Q: The target is an SLH domain-containing protein from Bacillota, possibly just one domain of it: MTREQMAVLLYRYAGYQMADTIDRAPLDSFPDSSKVSDWAYEAMSWAVAQGILTGSANGTVIMLNPTGSATRAELATVLMRYQER

The starting minibinder is: QDELSDEEFAKAALKFVDISIDLLKIANKSKKNKIRFKKLFIAAKNIYKFIVDEKKKSKSEKYKKYYRKLLDKLEDALFELADDFEEAEASQ

This is the structural model for those sequences.
Amino acid sequence: MTREQMAVLLYRYAGYQMADTIDRAPLDSFPDSSKVSDWAYEAMSWAVAQGILTGSANGTVIMLNPTGSATRAELATVLMRYQER
Amino acid sequence: QDELSDEEFAKAALKFVDISIDLLKIANKSKKNKIRFKKLFIAAKNIYKFIVDEKKKSKSEKYKKYYRKLLDKLEDALFELADDFEEAEASQ
């Protein structure tokens, strides 16, 4: 599962729960924002705005890494962040 | 991948379910995490309802069967831990 697929899953889950899904963060400040798939952009922007998805460190630069694999530890962190909101 | 296919969404949902169950069982083993266990049990019930809705929306018999397997995993975990949840509720 990629990080952008994880964001889409959570976005659809949040919509099911009638949670706030209107928040958006600008993604163009991330060096790799162009790698976000068109179908995932909305969900990624929402997840960043909600603090559910944080950037992935690559040295001193924080990346979206949308096509990167979500690790098991990352999935657990994101789920806990969402549930404790 | 140009779009999130029904298959890829279902596979992502499986990983989500697996992690939710693992977190729930870990929290249950620690008596210090009763509040976390209760929150995760409620979350697992909410995830169950979400997967039921996704299964109803699916137009594919293949993916309906796949979603049923996810629901079975959640049901097994929830039934296994139901008494522990009731105990945690009574202690809070």
């Amino acid at each position: 599962m990629t990080r952008e697929q994880m964001a889409v899953l959570l976005y659809r889950y949040a919509g099911y729960q009638m949670a706030d899904t209107i928040d958006r963060a600008p993604l163009d400040s991330f060096p790799d924002s162009s790698k976000v798939s068109d179908w995932a952009y909305e969900a990624m922007s929402w997840a960043v705005a909600q603090g559910i998805l944080t950037g992935s460190a690559n040295g001193t630069v924080i990346m979206l890494n949308p096509t990167g694999s979500a690790t098991r530890a990352e999935l657990a962190t994101v789920l806990m962040r969402y549930q404790e909101r | 991948q140009d779009e999130l296919s029904d298959e890829e969404f279902a596979k992502a949902a499986l990983k989500f379910v697996d992690i939710s169950i693992d977190l729930l069982k870990i929290a249950n083993k620690s008596k210090k995490n009763k509040i976390r266990f209760k929150k995760l049990f409620i979350a697992a019930k909410n995830i169950y309802k979400f997967i039921v809705d996704e299964k109803k929306k699916s137009k594919s018999e293949k993916y309906k069967k796949y979603y049923r397997k996810l629901l079975d995993k959640l049901e097994d975990a929830l039934f296994e831990l139901a008494d522990d949840f009731e105990e945690a509720e009574a202690s809070q």

A: Every gain, loss or lack of change described here is a computational estimate, as is every structure, and none is a measurement.

Q: What do E3D and F9D do to the starting binder?

A: Computed binding goes down sharply, and the mutant has no reliable pose. Phe9, in the binder's first helix, lies against the target's Leu9 and Arg12, while Glu3, in a loop, only grazes target Trp39. Putting a charge beside a leucine is the likelier problem, though the mutations come together.

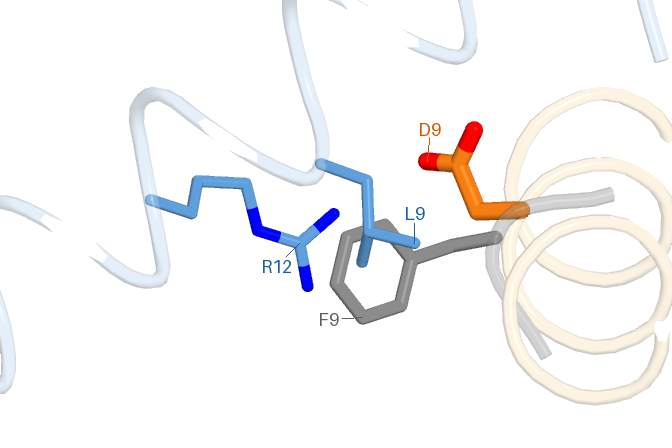
F9D beside target Leu9 and Arg12, with the old side chain gray, the new one orange and target residues blue. Here and below, any dashes link polar atoms that lie close in one sampled model; the discussion ignores those that don't recur across predictions.

Q: How about F50I with E54K, in the second helix?

A: They are expected to hurt badly, leaving the binder's placement uncertain. Phe50 spans the target's Leu9, Arg12, Tyr13 and Tyr16, and Glu54 forms a salt bridge with that arginine. Isoleucine lacks the broad ring and lysine reverses the charge, so either could contribute.

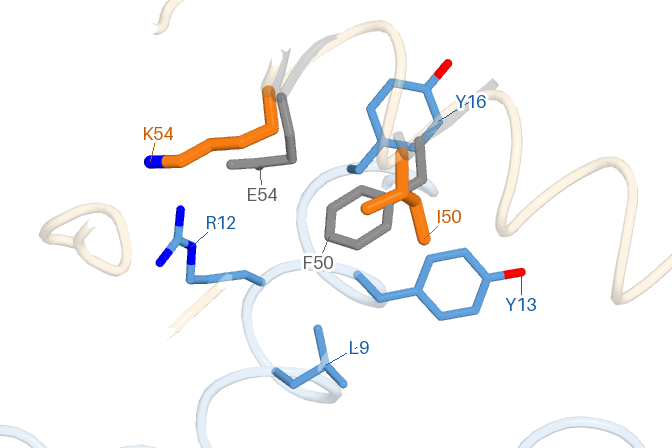
F50I and E54K laid onto the earlier design's pose, near target Leu9, Arg12, Tyr13 and Tyr16.

Q: And I47Y with E54D?

A: Again computed binding falls steeply, with no dependable model of the complex. Ile47 rests on target Tyr13, where a larger ring may not fit. Aspartate keeps Glu54's charge but has less reach toward target Arg12. Their effects cannot be separated.

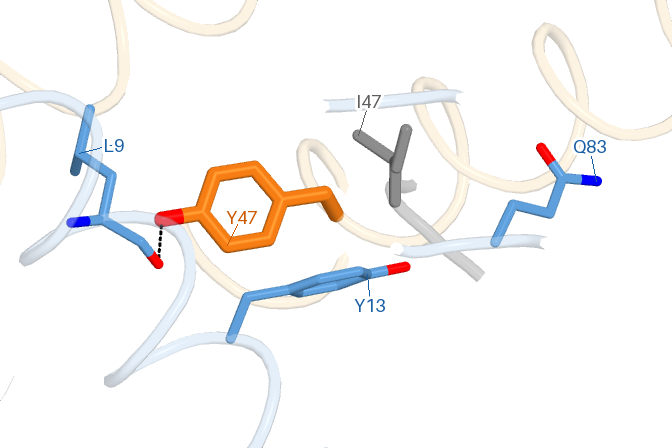
I47Y with target Leu9, Tyr13 and Gln83.

Q: What happens with E3G, L23V and F50Y?

A: The combination is expected to hurt. Gly3 still only brushes target Trp39. Val23 keeps target Ala76 but loses leucine's contact with Met80, and Tyr50 keeps target Tyr13 and Tyr16 but leaves Leu9 and Arg12.

Elsewhere, binder Asp2 trades its backbone hydrogen bond to Trp39 for a salt bridge with Arg12, while binder Asp53 gains a hydrogen bond to Tyr16 and Lys49 stops packing there. The new polar contacts apparently do not make up for the lost packing.

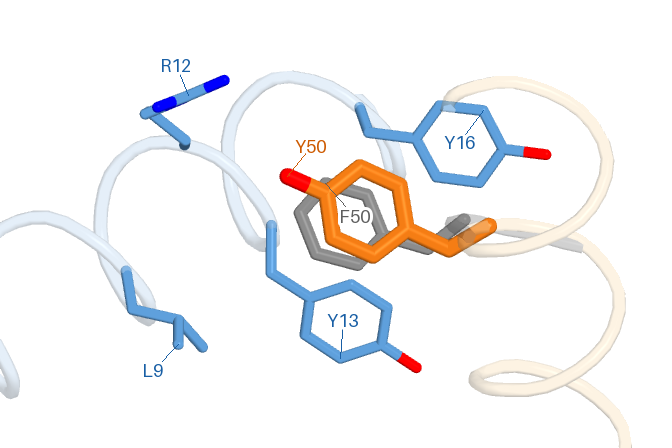
F50Y among target Leu9, Arg12, Tyr13 and Tyr16.

Q: What about D2N alone?

A: Computed binding stays about level, so the starting design remains the running best. The binder's Asp2 makes a backbone hydrogen bond to target Trp39, whereas asparagine leans against that residue. Neither the charge nor that bond appears essential.

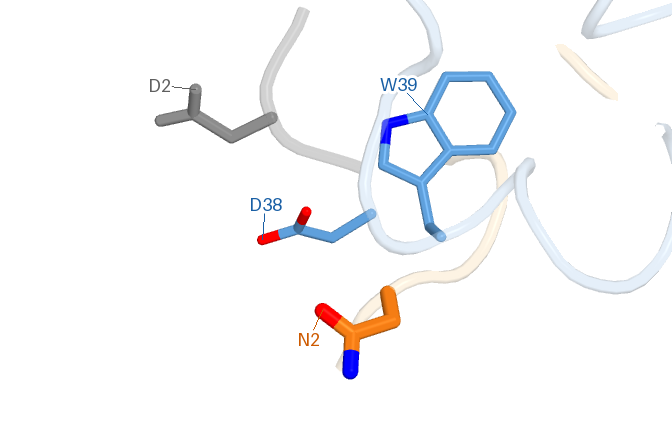
D2N near target Asp38 and Trp39, with the old binder laid onto the new pose.

Q: What does F9R do?

A: It is expected to hurt severely, and no trustworthy pose emerges. Arginine replaces the ring covering target Leu9 and Arg12 with a positive charge beside another. This single mutation shows how sensitive position 9 is, probably because the patch needs a nonpolar surface.

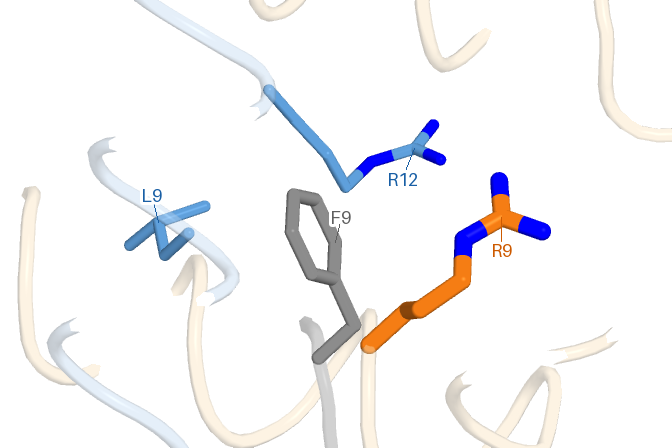
F9R next to target Leu9 and Arg12.

Q: And F9Y together with S20D?

A: Computed binding goes down, and the pose is again in doubt. Tyrosine keeps the ring that meets target Leu9 and Arg12 but adds a hydroxyl. Binder Ser20 only skims target Leu79, and aspartate would bring a charge near that hydrophobic side chain. Either added polar group could be responsible.

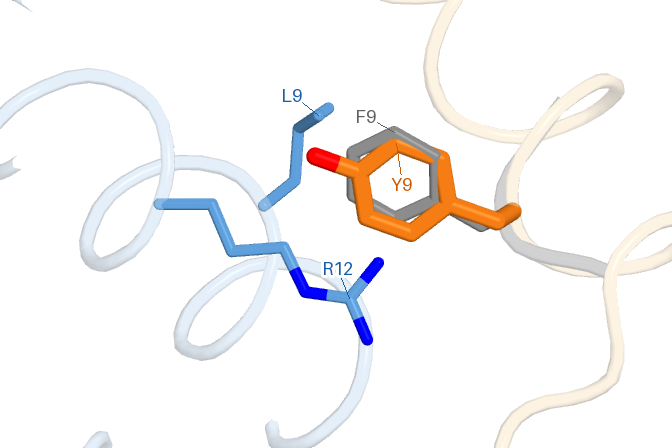
F9Y alongside target Leu9 and Arg12.

Q: How does K15L fare?

A: It is expected to make little difference and is not kept. In the first helix, Lys15 lies against target Met1, while leucine meets target Leu75 instead. One nonpolar contact seems to substitute for another.

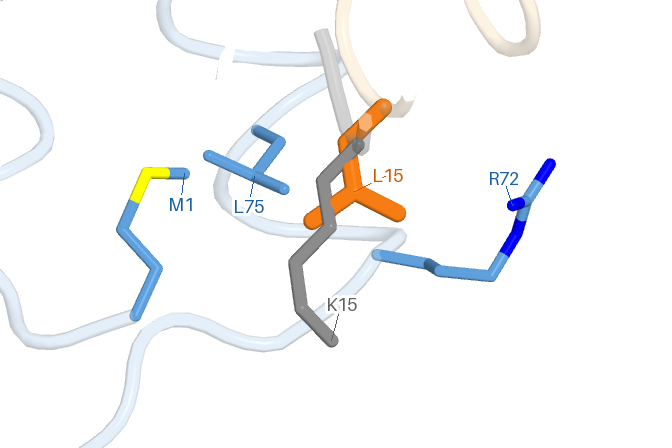
K15L with target Met1, Arg72 and Leu75.

Q: What about I19V, one turn along that helix?

A: Computed binding goes up, making this the running best. Ile19 touches the target's Arg72, Leu75 and Ala76, and valine retains the last two. Losing a contact does not explain a gain, though the smaller side chain may sit more comfortably against the target's helix.

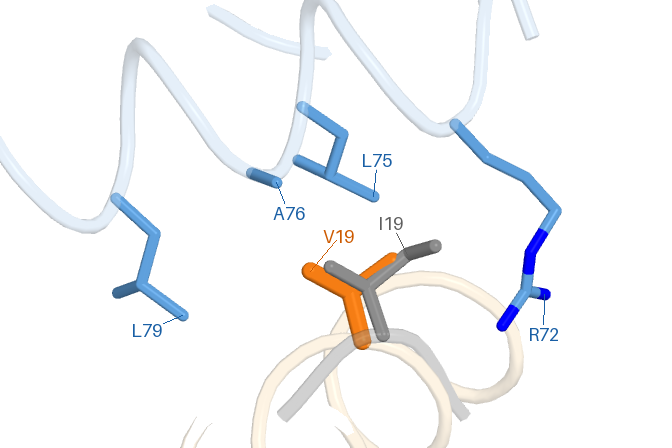
I19V facing target Arg72, Leu75, Ala76 and Leu79.

Q: With Val19 in place, what do L4I and A12D do?

A: The pair is expected to help, and both join the running best. In the loop, Ile4 keeps leucine's contacts with target Gln5 and Trp39 but gives up Val8. In the first helix, Asp12 reaches target Gln5 as well as the Met1 that alanine touches, plausibly suiting the polar glutamine.

Binder Val19 also picks up Arg72, while Phe50 loses Leu9. Neither mutation can take sole credit.

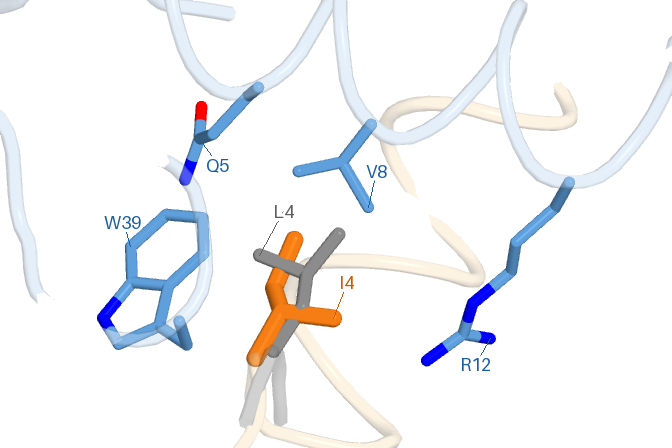
L4I near target Gln5, Val8, Arg12 and Trp39.

Q: What comes of K49Q with F50H?

A: Computed binding drops a long way, and the complex cannot be modelled with confidence. Binder Lys49 lies on target Tyr16 and makes a backbone hydrogen bond to it, which glutamine could in principle keep. Phe50 covers target Arg12, Tyr13 and Tyr16, so the smaller, more polar histidine is the stronger suspect.

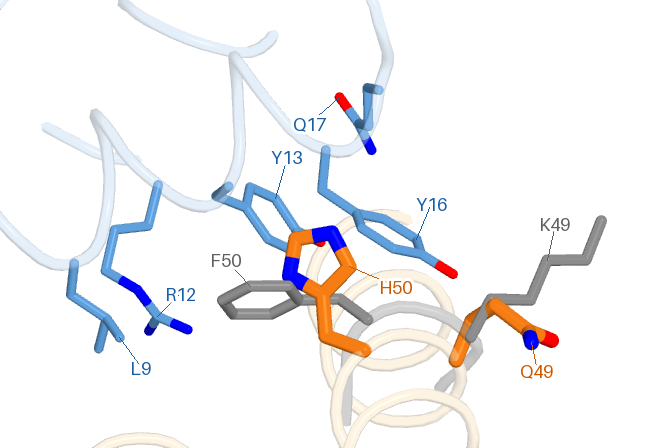
F50H and K49Q with target Leu9, Arg12, Tyr13, Tyr16 and Gln17.

Q: And D12S with E54K?

A: These are expected to hurt. Ser12 keeps target Met1 but no longer reaches Gln5, and binder Val19 slips off Arg72. Lys54 replaces the salt bridge to target Arg12 with a nearby like charge. Repulsion would fit both mutants carrying E54K, although neither isolates it.

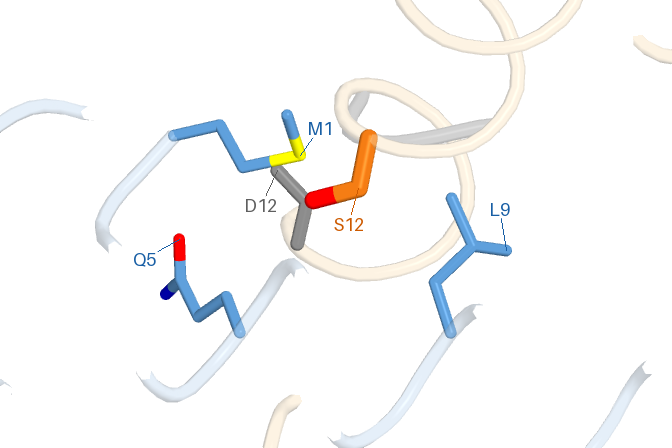
D12S beside target Met1, Gln5 and Leu9.

Q: What about E3M, I4T and D18M?

A: Computed binding goes down. Binder positions 3 and 18 have only glancing contact with target Trp39 and Arg72, respectively, before and after. The clearest change is at position 4, where isoleucine sits against target Gln5 and Trp39 but threonine merely brushes them and Val8. That suggests the loop needs hydrophobic bulk there.

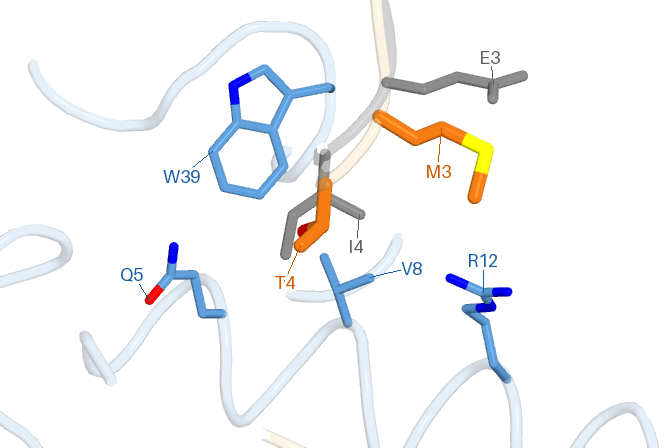
I4T and E3M near target Gln5, Val8, Arg12 and Trp39.

Q: How do E3D, E8D and A43F turn out?

A: Together they are expected to help, and all three enter the running best. Alanine at position 43, in the second helix, touches only target Gln83, whereas phenylalanine also reaches Tyr13 and Tyr82. Filling that aromatic site is a plausible source of the gain, though it is not isolated. Asp3 still just grazes target Trp39, and Asp8 loses glutamate's hydrogen bond to target Gln5.

Binder Val19 gains Leu79 and Asn46 gains Gln17. The salt bridge from Glu54 to target Arg12 disappears, so it seems dispensable here.

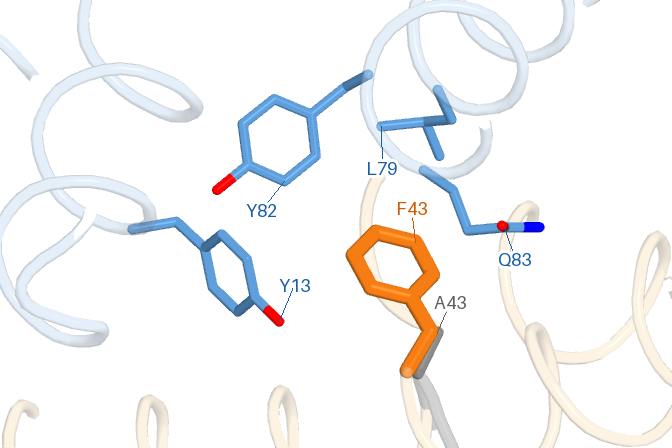
A43F among target Tyr13, Leu79, Tyr82 and Gln83.

Q: What does R36P do to that design?

A: Computed binding goes down heavily. Binder Arg36 lies along target Met80 and forms a salt bridge with Glu84, while proline makes no lasting contact and may distort the second helix. The losses spread to the first helix, where Lys15, Phe16 and Leu23 let go of target Met1, Tyr13 and Met80, respectively. A new hydrogen bond from binder Asp53 to Tyr16 does not compensate.

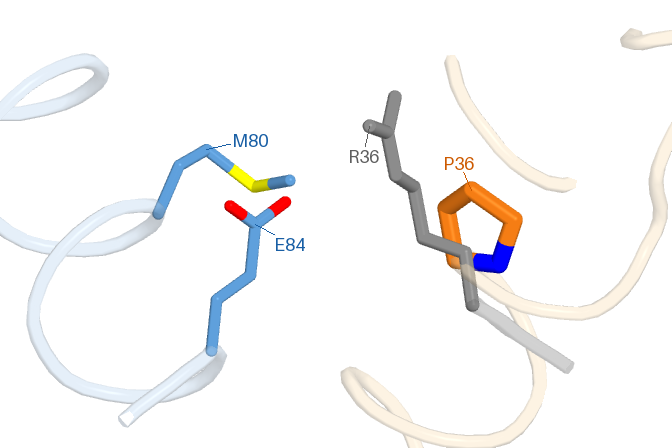
R36P opposite target Met80 and Glu84.

Q: And F43Y?

A: It is expected to hurt a great deal. Tyrosine keeps the target's Tyr82 and Gln83 but loses Tyr13, as does binder Phe16. The only chemical difference is a hydroxyl, so the site probably lacks the room or a hydrogen-bonding partner for it.

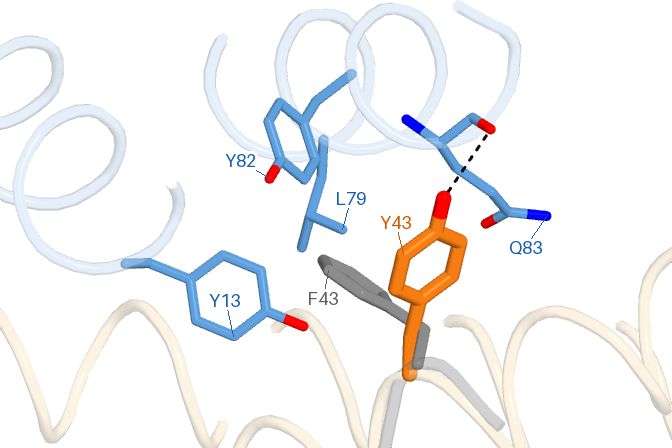
F43Y with target Tyr13, Leu79, Tyr82 and Gln83.

Q: What about F16M with K49G?

A: Computed binding goes up, and the running best takes both. Met16, in the first helix, keeps phenylalanine's contacts with target Leu9, Tyr13 and Leu79 but drops Leu10. Gly49 stops packing on target Tyr16 yet retains the backbone hydrogen bond, and binder Leu23 loses Leu79.

These losses do not account for the improvement. Flexible methionine may fit the hydrophobic patch with less strain, but its share is unknown.

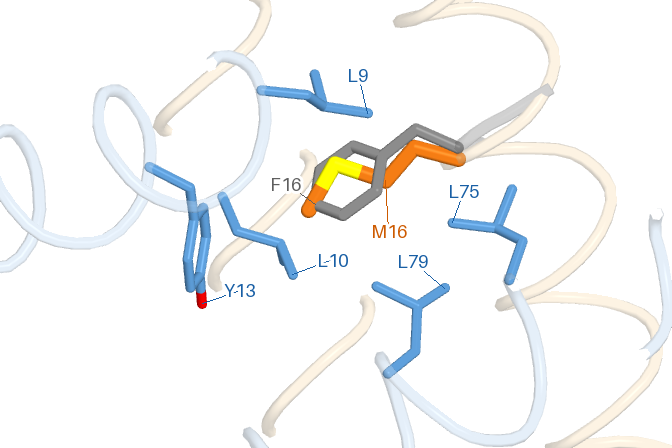
F16M against target Leu9, Leu10, Tyr13, Leu75 and Leu79.

Q: How does I26A fare?

A: Computed binding is essentially unchanged, and the mutation is not carried forward. Neither isoleucine nor alanine at this first-helix position makes steady contact with the target, which fits the neutral result.

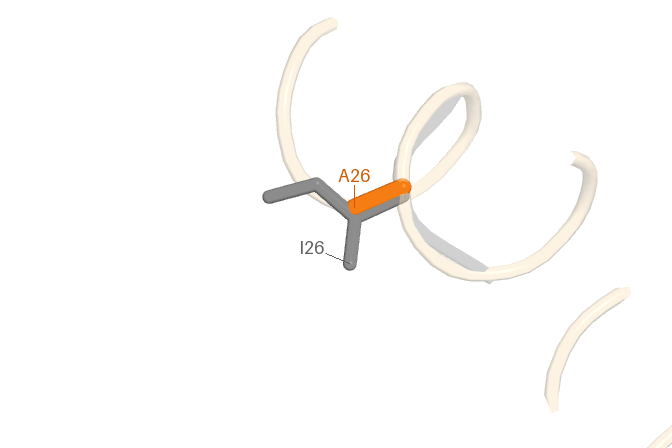
I26A, with no target residue close enough to be drawn.

Q: And F43H, F50V and D53M?

A: The mutant is expected to hurt greatly, and it has no convincing pose. Phe43 now sits among target Tyr13, Leu79, Tyr82 and Gln83, Phe50 covers Arg12, Tyr13 and Tyr16, and Asp53 rests on Tyr16. Replacing both phenyl rings with smaller groups probably strips much of the second helix's packing, though D53M may contribute.

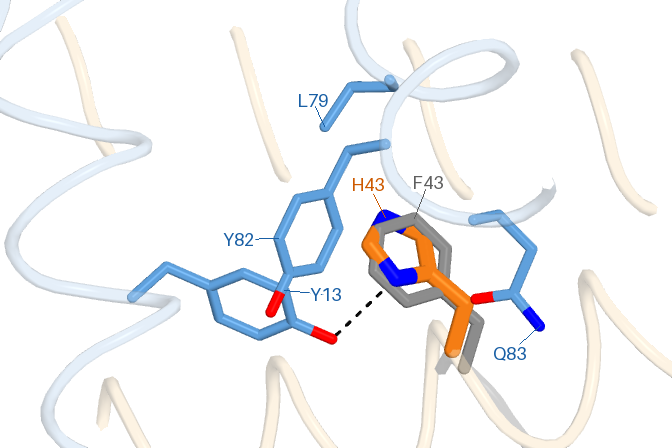
F43H amid target Tyr13, Leu79, Tyr82 and Gln83.

Q: Which design is best overall?

A: The one carrying E3D, L4I, E8D, A12D, F16M, I19V, A43F and K49G. Its computed binding is far above the starting design's, and its interface is predicted with confidence. In this model, binder Asp3 also forms a salt bridge with target Arg12.

Its sequence is: QDDISDEDFAKDALKMVDVSIDLLKIANKSKKNKIRFKKLFIFAKNIYGFIVDEKKKSKSEKYKKYYRKLLDKLEDALFELADDFEEAEASQ

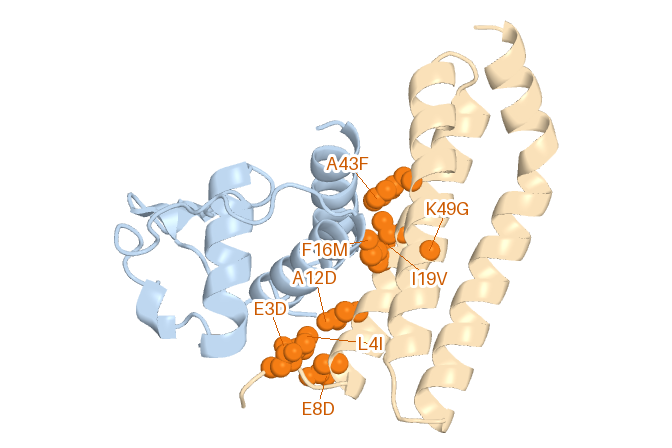
The final complex, with the target pale blue, the binder pale orange and side chains that differ from the start as orange spheres.

Q: What does this target want from a binder?

A: The predictions favor a nonpolar face spread over two helices. Phenylalanine suits binder position 9 against target Leu9 and Arg12, position 43 among Tyr13, Leu79, Tyr82 and Gln83, and position 50 over Arg12, Tyr13 and Tyr16. The evidence at 50 comes only from combined mutations.

Around those rings, they favor methionine at 16 on target Leu9, Tyr13 and Leu79, a compact valine at 19 on Leu75, Ala76 and Leu79, leucine at 23 reaching Met80, and isoleucine at 4 by Trp39. Charges complete the modelled interface, with binder Arg36 paired to target Glu84, Asp22 to Arg72 and Asp3 to Arg12. Binder positions 2, 15 and 26 look tolerant, and 49 can manage with its backbone alone.

The predictions argue against charged or more polar replacements for the three phenylalanines, even tyrosine, and against proline at 36. Less certainly, they also disfavor small side chains at 50, a polar one at 4 and a positive charge at 54 facing target Arg12.